The starting design is a 126-residue nanobody that sits against a glutaredoxin from Methanomicrobia, covering a helix and the neighbouring loops with its CDRs and part of its framework. All structures and binding effects described here are computed, not measured.

Target sequence: MHLKYVVYTTADCPRCEQVKRVLAGWGAEFDTVDMATAEALTELRVNGVFTLSAPVLMAGEEFYTVEELFDGDAIRDLEAMGLRG

Starting design: EVQLVESGGGLVQPGGSLRLSCAASGFTFSDDLVYWVRQAPGKGLEWVATIHPDGSKIYYVDSVKGRFTISRDNAKKSLYLQMNSLRAEDTAVYYCARDVLDEDIFYDDGDFEAYRGQGTLVTVSS

Predicted complex (target, then binder):
């Protein structure tokens, strides 16, 4: 089964592009959602995600924030985290 | 200066009611998503309720549905939480919070504490 991916993004977001590039490299389909909208932020807050930083990655039913996806400036090995599926 | 100031907390017996208020200043309140979060002793933040800028959509966490009512008055730059039928598990510090619908703030690894107030304590105890 394929995981469903949603990337919560803003315009001109280098970290967002890094996450998208990893997903694209896996051949994964993903949706993008403008994070600076009432609907997107409501969905994040309802799910206990209080970050102000983009991106947020939804993989399946779980949400991952910048702190979880990145080590400082470097994107983490998302496959090793079990996010490829 | 941007400020959110909560008030209306206190000690109340189970089954009682409280009305929380949040006064906003220093920003255009009517453009923002505003919400209540709470933090029970020794626990993390729990989202409680959200109201959209024009009041058209309102959401509650399941544990408070039918007991709490969120509302806003954009002319007074105020957010409210009417809490009825209070239970011991509602004991927490309640924070008023806002989300800015401006993409520029999401580039900065900003501190969400800058977008919430200092909190008001609600204690539900016999």
């Amino acid at each position: 089964m394929h995981l469903k991916y949603v990337v919560y993004t803003t315009a001109d977001c280098p970290r967002c592009e890094q996450v998208k590039r990893v997903l694209a490299g896996w051949g994964a389909e993903f949706d993008t959602v403008d994070m600076a909208t009432a609907e997107a932020l409501t969905e994040l807050r309802v799910n206990g995600v209080f970050t102000l930083s983009a991106p947020v990655l939804m993989a399946g039913e779980e949400f991952y924030t910048v702190e979880e996806l990145f080590d400082g400036d470097a994107i983490r090995d998302l496959e090793a985290m079990g996010l490829r599926g | 200066e941007v400020q959110l100031v909560e008030s209306g907390g206190g000690l109340v017996q189970p089954g009682g009611s409280l009305r929380l208020s949040c006064a906003a200043s220093g920003f255009t309140f009517s453009d923002d998503l505003v919400y209540w979060v709470r933090q029970a002793p020794g626990k993390g933040l729990e989202w409680v309720a959200t109201i959209h800028p024009d009041g058209s959509k309102i959401y509650y966490v399941d544990s408070v549905k039918g007991r709490f009512t969120i509302s806003r008055d954009n002319a007074k730059k105020s957010l409210y939480l009417q809490m009825n039928s209070l239970r011991a598990e509602d004991t927490a510090v309640y924070y008023c919070a806002r989300d800015v619908l401006d993409e520029d703030i999401f580039y900065d690894d900003g501190d969400f504490e800058a977008y919430r107030g200092q909190g008001t304590l609600v204690t539900v105890s016999s």

Numbering is sequential along each chain and follows no antibody scheme. Binder L33, H52, K57 and Y59 line the target helix between A38 and T42, while binder Y35 and D99 meet target R45 further along it. Framework residues V37, L45 and W47 gather around target F50, and CDR3 spreads toward target T10, R15, A36 and L52. Each step mutates the parent sequence, meaning the best design so far, and is compared with it.

The first step combines L33Y, at a CDR1 leucine resting on target A38 and L41, with G110I, at a CDR3 glycine grazing target L52 and S53. The model estimates that the pair diminishes binding. Y33 keeps target A38 but not L41, and binder H52 loses its hydrogen bond to target T42, although binder D108 gains a salt bridge to target R15. The larger ring may crowd the helix, but neither mutation is tested alone.

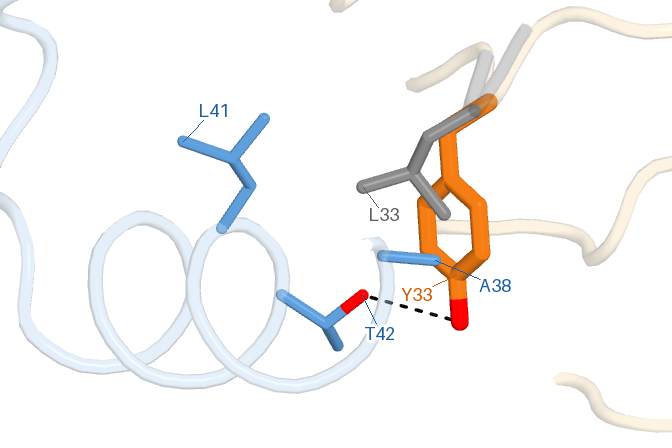
L33Y beside target A38, L41 and T42, with the old side chain gray, the new one orange and target residues blue. Each close-up shows one of several predicted models, with close polar atoms joined by dashes; only those that persist from model to model count as bonds in the text.

Y35A removes a CDR1 ring that hydrogen-bonds to target R45 and lies against both R45 and F50. The mutation is predicted to compromise affinity severely. Alanine makes no lasting contact, the binder shifts, and framework V37 parts from target F50. The tyrosine probably helps set the orientation of the whole nanobody.

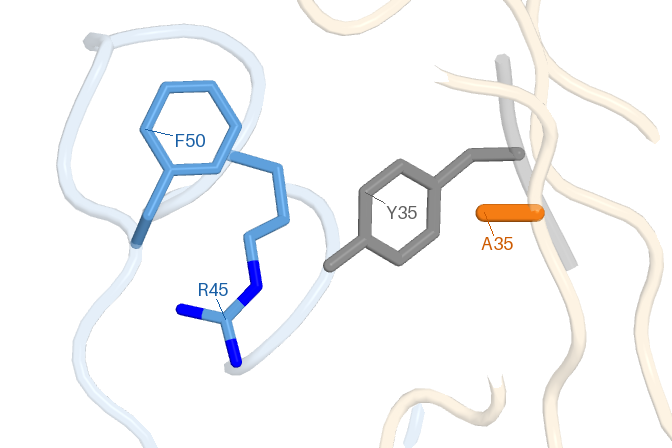
Y35A with target R45 and F50.

Y35E replaces the same tyrosine with an acid, while V100W enlarges a CDR3 valine that just brushes target L41. Were the binder to take on both, the expected result would be a large loss of binding. E35 forms a salt bridge with target R45 but does not reach F50, and W100 meets target L52. Charge pairing may be a poor substitute for the ring, though the tryptophan could also be responsible.

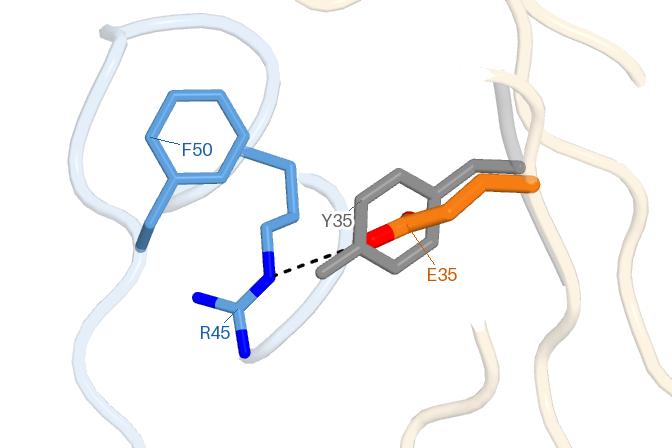
Y35E with target R45 and F50.

D99W replaces the CDR3 aspartate that touches target L41 and forms a salt bridge with target R45. With tryptophan in place, predicted binding is far worse. The model no longer places the binder reliably, so new contacts cannot be read. Losing the charge partner and adding bulk are both plausible causes.

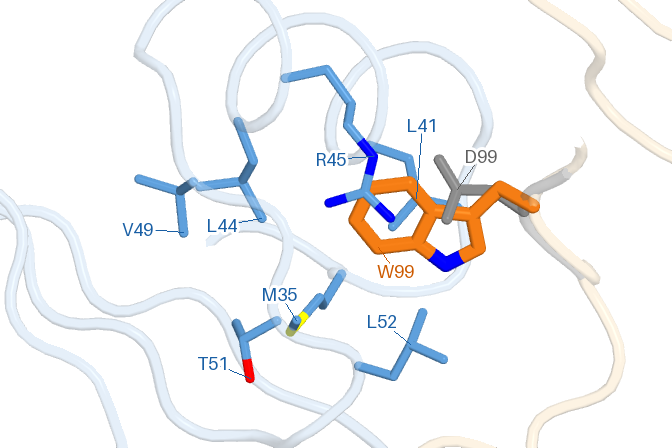
D99W among target M35, L41, R45 and L52.

D102S changes a CDR3 aspartate that skims target A36, and F106M replaces a ring in the same loop, nestled among target T10, M35, A36, L41 and L52. Per the model, binding moves neither up nor down appreciably. S102 has no steady partner and M106 retains only target T10. The contacts do not explain why so much lost packing costs so little.

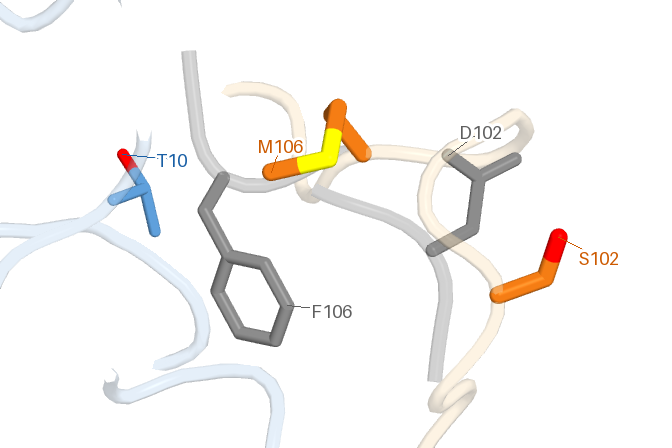
F106M and D102S near target T10, with the old binder laid onto the new pose.

Y59A removes a CDR2 ring from target T42, and D99G strips away the side chain that meets target L41 and R45. The double mutant is expected to bind far less avidly than the parent sequence. No dependable pose emerges. Loss of the salt bridge would fit the D99W result, but Y59A may contribute.

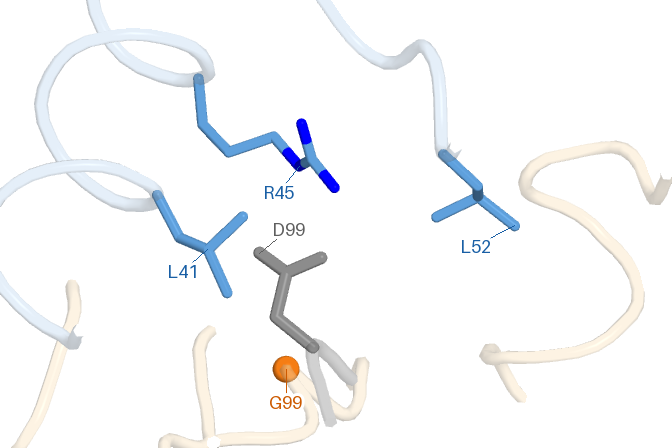
D99G with target L41, R45 and L52.

P53H alters a CDR2 proline that has no sustained contact with the target. The model estimates that binding diminishes. Histidine finds no partner either, and binder E103 loses its packing against target T10. The effect is presumably indirect, perhaps because proline helps hold CDR2 in shape.

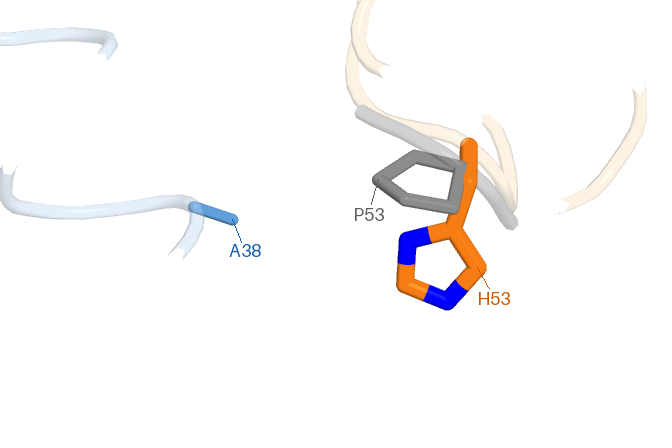
P53H near target A38.

F106Y adds a hydroxyl to the CDR3 ring lying among target T10, M35, A36, L41 and L52. The mutation boosts predicted affinity and enters the parent sequence. Y106 stays against target A36, L41 and L52 and gains a main-chain hydrogen bond with target A54, while binder Y35 loses target F50 and binder Y107 its bond to target A11. The new bond joins backbone to backbone, so the hydroxyl probably helps indirectly, by reseating the loop.

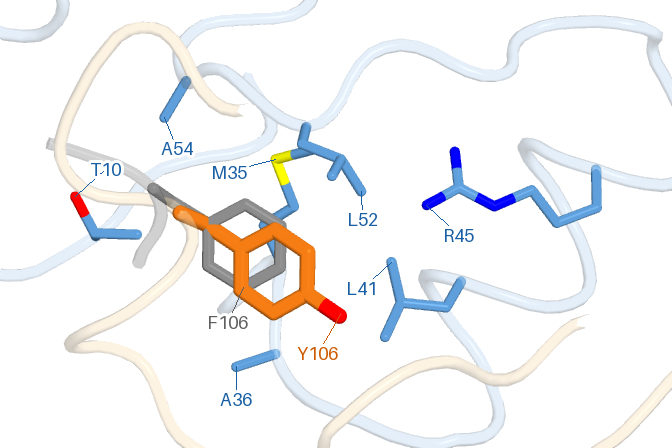
F106Y among target A36, L41, L52 and A54.

D99G, which removes the acid facing target L41 and R45, is now paired with L101I, at a CDR3 leucine lying on target T37 and A38. Were the binder to adopt both, computed binding would fall steeply. The pose becomes uncertain. The missing aspartate is again the likelier cause, although the branched isoleucine cannot be excluded.

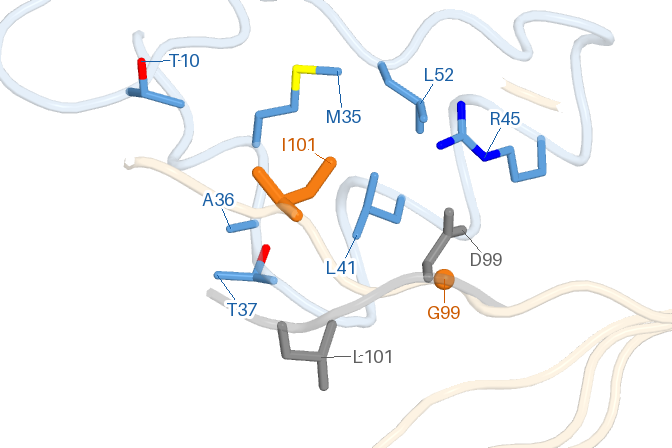
L101I and D99G near target T37, L41 and R45, with the variant laid onto the earlier design's pose.

D99K reverses the charge of that aspartate, the salt-bridge partner of target R45. With lysine in place, the binder is predicted to bind far worse. It has no trustworthy pose, and repulsion from the arginine is a reasonable inference. Bulky, minimal and positive replacements all share the loss of a short acidic side chain.

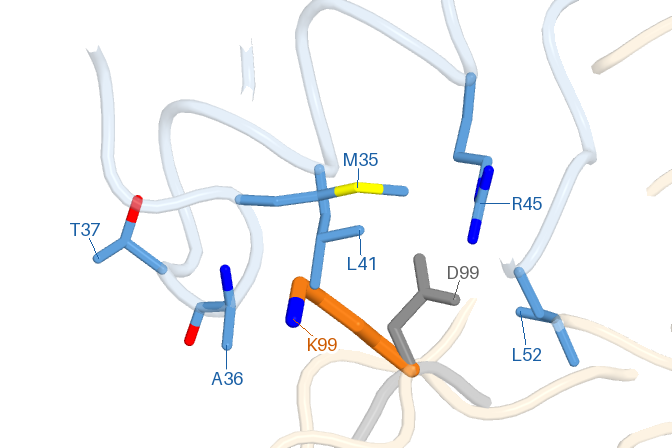
D99K near target L41, R45 and L52, with the variant laid onto the earlier design's pose.

Within CDR3, D102E lengthens the acid that skims target A36, and Y107P replaces a ring resting on target D12. Per the model, binding moves sharply downward. E102 makes no steady contact. P107 gains a backbone hydrogen bond to target S53, but the bonds from binder Y106 to target A54 and binder E103 to target A11 disappear. Proline may bend the loop away from these partners, though its effect is not isolated.

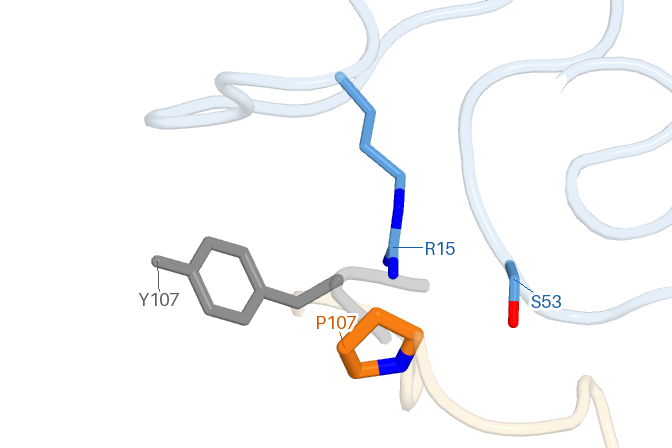
Y107P near target R15 and S53, with the old binder laid onto the new pose.

L101P puts proline in place of the leucine on target T37 and A38. The mutant is expected to bind much as the parent sequence does, and is not kept. P101 still touches target A38, and binder D102 gains a main-chain bond with target A36, while binder E103 lets go of target T10 and A11. Gains and losses may roughly cancel.

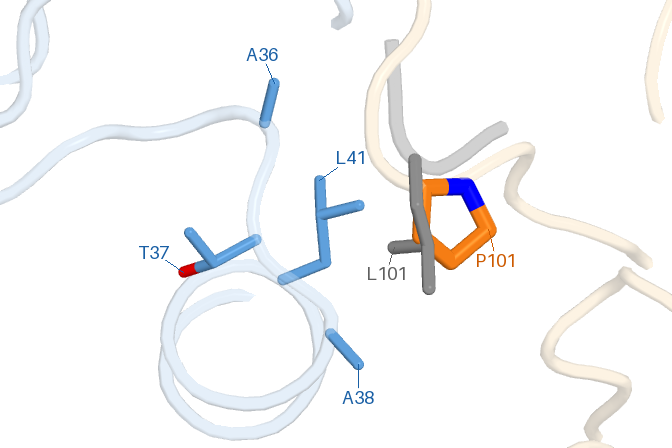
L101P with target A36, T37, A38 and L41.

Y106L replaces the tyrosine that contacts target A36, L41 and L52 and bonds through its backbone to target A54. The model estimates weaker binding. Leucine lies against target M35, A36 and L52 but lacks both the L41 contact and the A54 bond. Hydrophobic character alone seems insufficient to seat the loop as tyrosine does.

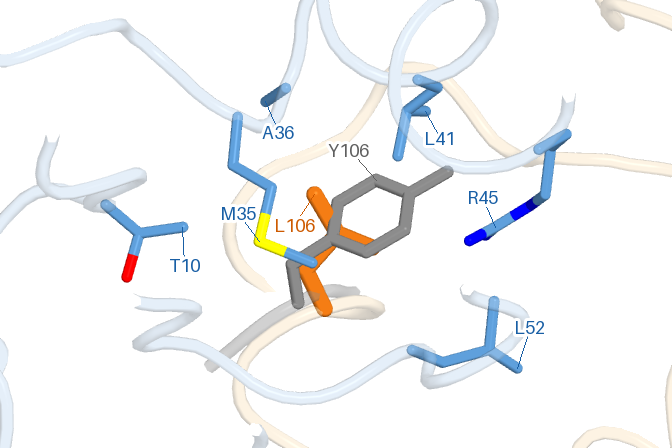
Y106L among target M35, A36, L41 and L52.

L33W enlarges the leucine on target A38 and L41, while T50A trims a CDR2 threonine that only just reaches target T42. Together the mutations are predicted to compromise affinity heavily. The model cannot settle on a pose. As with L33Y, a large ring may not fit against the helix, but both observations involve a second mutation.

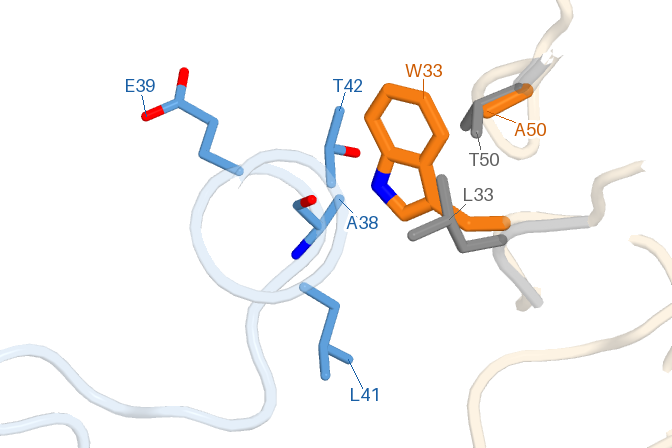
L33W and T50A near target A38, E39, L41 and T42, with the variant laid onto the earlier design's pose.

V100P changes the CDR3 valine in marginal contact with target L41. The predicted result is an improvement in binding, and the mutation joins F106Y in the parent sequence. Proline itself touches L41 just as lightly, but binder Y35 regains target F50. A plausible reason is that proline restrains the backbone next to binder D99 in a favorable shape.

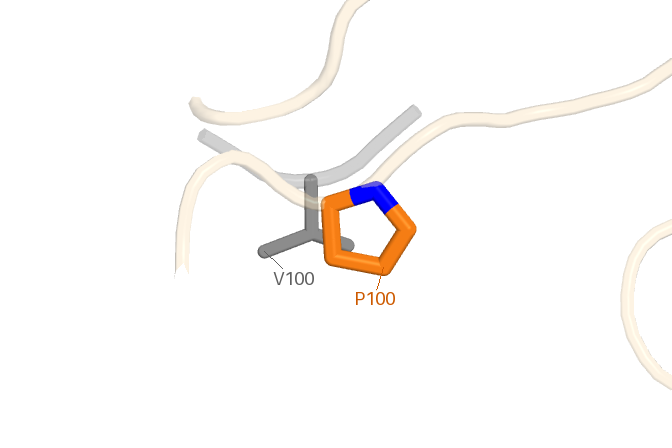
V100P, with no target residue close enough to be drawn.

H52Y exchanges the CDR2 ring lying on target A38, and D108G removes a CDR3 acid that grazes target S53. With both in place, modelled binding is better, and both are carried forward. Y52 still rests on A38 and G108 makes a backbone hydrogen bond to S53, while binder K57 loses its salt bridge to target E39. Glycine may let the loop approach more closely, but the credit cannot be divided.

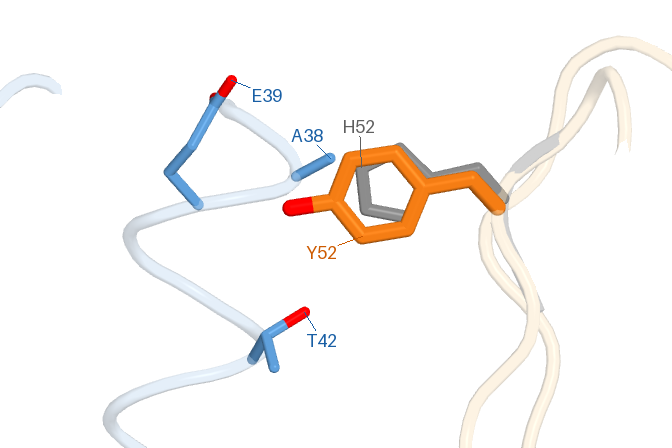
H52Y with target A38, E39 and T42.

D109H replaces the CDR3 aspartate paired with target R15. Per the model, binding stays about level, and the parent sequence is retained. Histidine gives up the salt bridge and merely brushes target S53. That ion pair may be worth little because it is exposed to water, which screens charges.

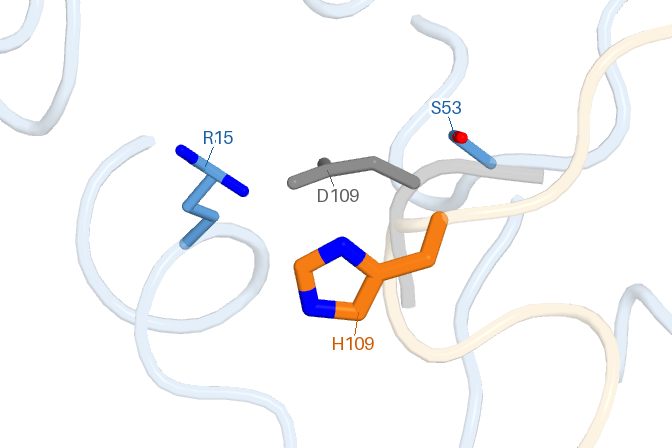
D109H with target R15 and S53.

L33G removes the side chain that now rests only on target A38. The mutant is expected to bind less avidly than the parent sequence. Glycine makes no stable contact, and binder F112 comes away from target L52. Leucine probably supplies useful packing, and the earlier aromatic replacements suggest that a medium size suits the site.

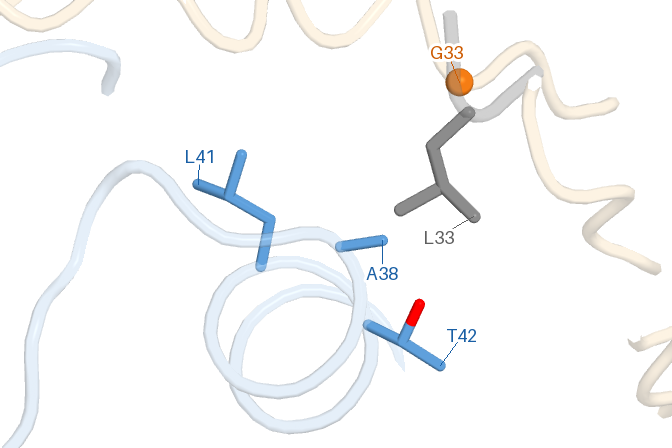
L33G with target A38, L41 and T42.

T50R puts a long, positive side chain where threonine scarcely meets target T42. The model estimates that binding is greatly diminished. R50 contacts and hydrogen-bonds to T42 but lies close to target R45, while binder D109 loses target R15 and binder F112 loses target L52. Repulsion between the arginines likely outweighs the new bond.

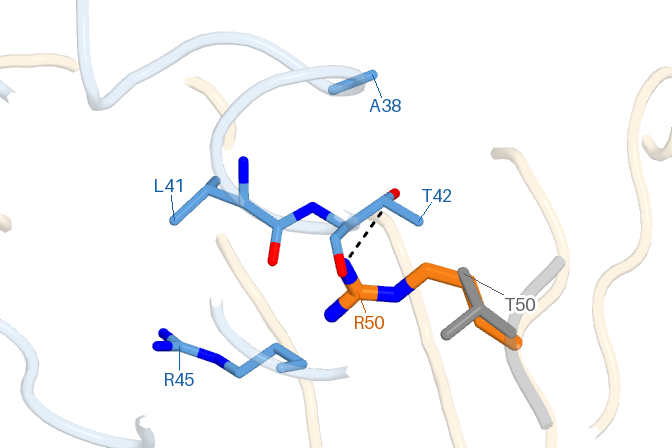
T50R with target A38, L41, T42 and R45.

The best design overall carries H52Y, V100P, F106Y and D108G. It is predicted to bind far better than the starting design, and its interface is modelled with confidence.

Final design: EVQLVESGGGLVQPGGSLRLSCAASGFTFSDDLVYWVRQAPGKGLEWVATIYPDGSKIYYVDSVKGRFTISRDNAKKSLYLQMNSLRAEDTAVYYCARDPLDEDIYYGDGDFEAYRGQGTLVTVSS

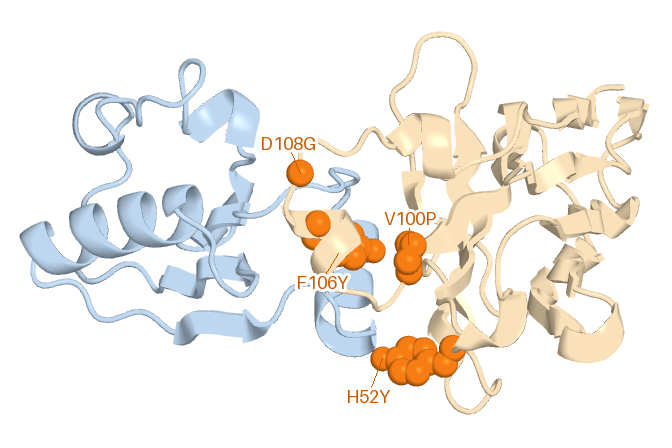
The final complex, with the target pale blue, the binder pale orange and the side chains that differ from the start as orange spheres.

The predictions favor a binder organized around target R45 and F50. It offers the arginine a short acid at position 99 and a tyrosine at 35, and it surrounds the phenylalanine with that tyrosine and the hydrophobic V37, L45, W47 and F112, which are not themselves varied here. Along the target helix, a medium hydrophobic residue is preferred at binder position 33, with tyrosines at 52 and 59 also making contact. In CDR3, backbone shape appears to matter as much as side-chain packing: the model favors proline at 100, tyrosine at 106 with its main-chain bond to target A54, and, in combination with Y52, glycine at 108 beside target S53. Binder positions 101, 102 and 109 tolerate at least some change.

The predictions disfavor removing binder D99 or Y35, placing positive charge near target R45 from binder position 50 or 99, stripping the side chain at 33, and exchanging the proline at 53 for histidine. On the less certain evidence of paired mutations, large rings at 33 and proline at 107 are also best avoided.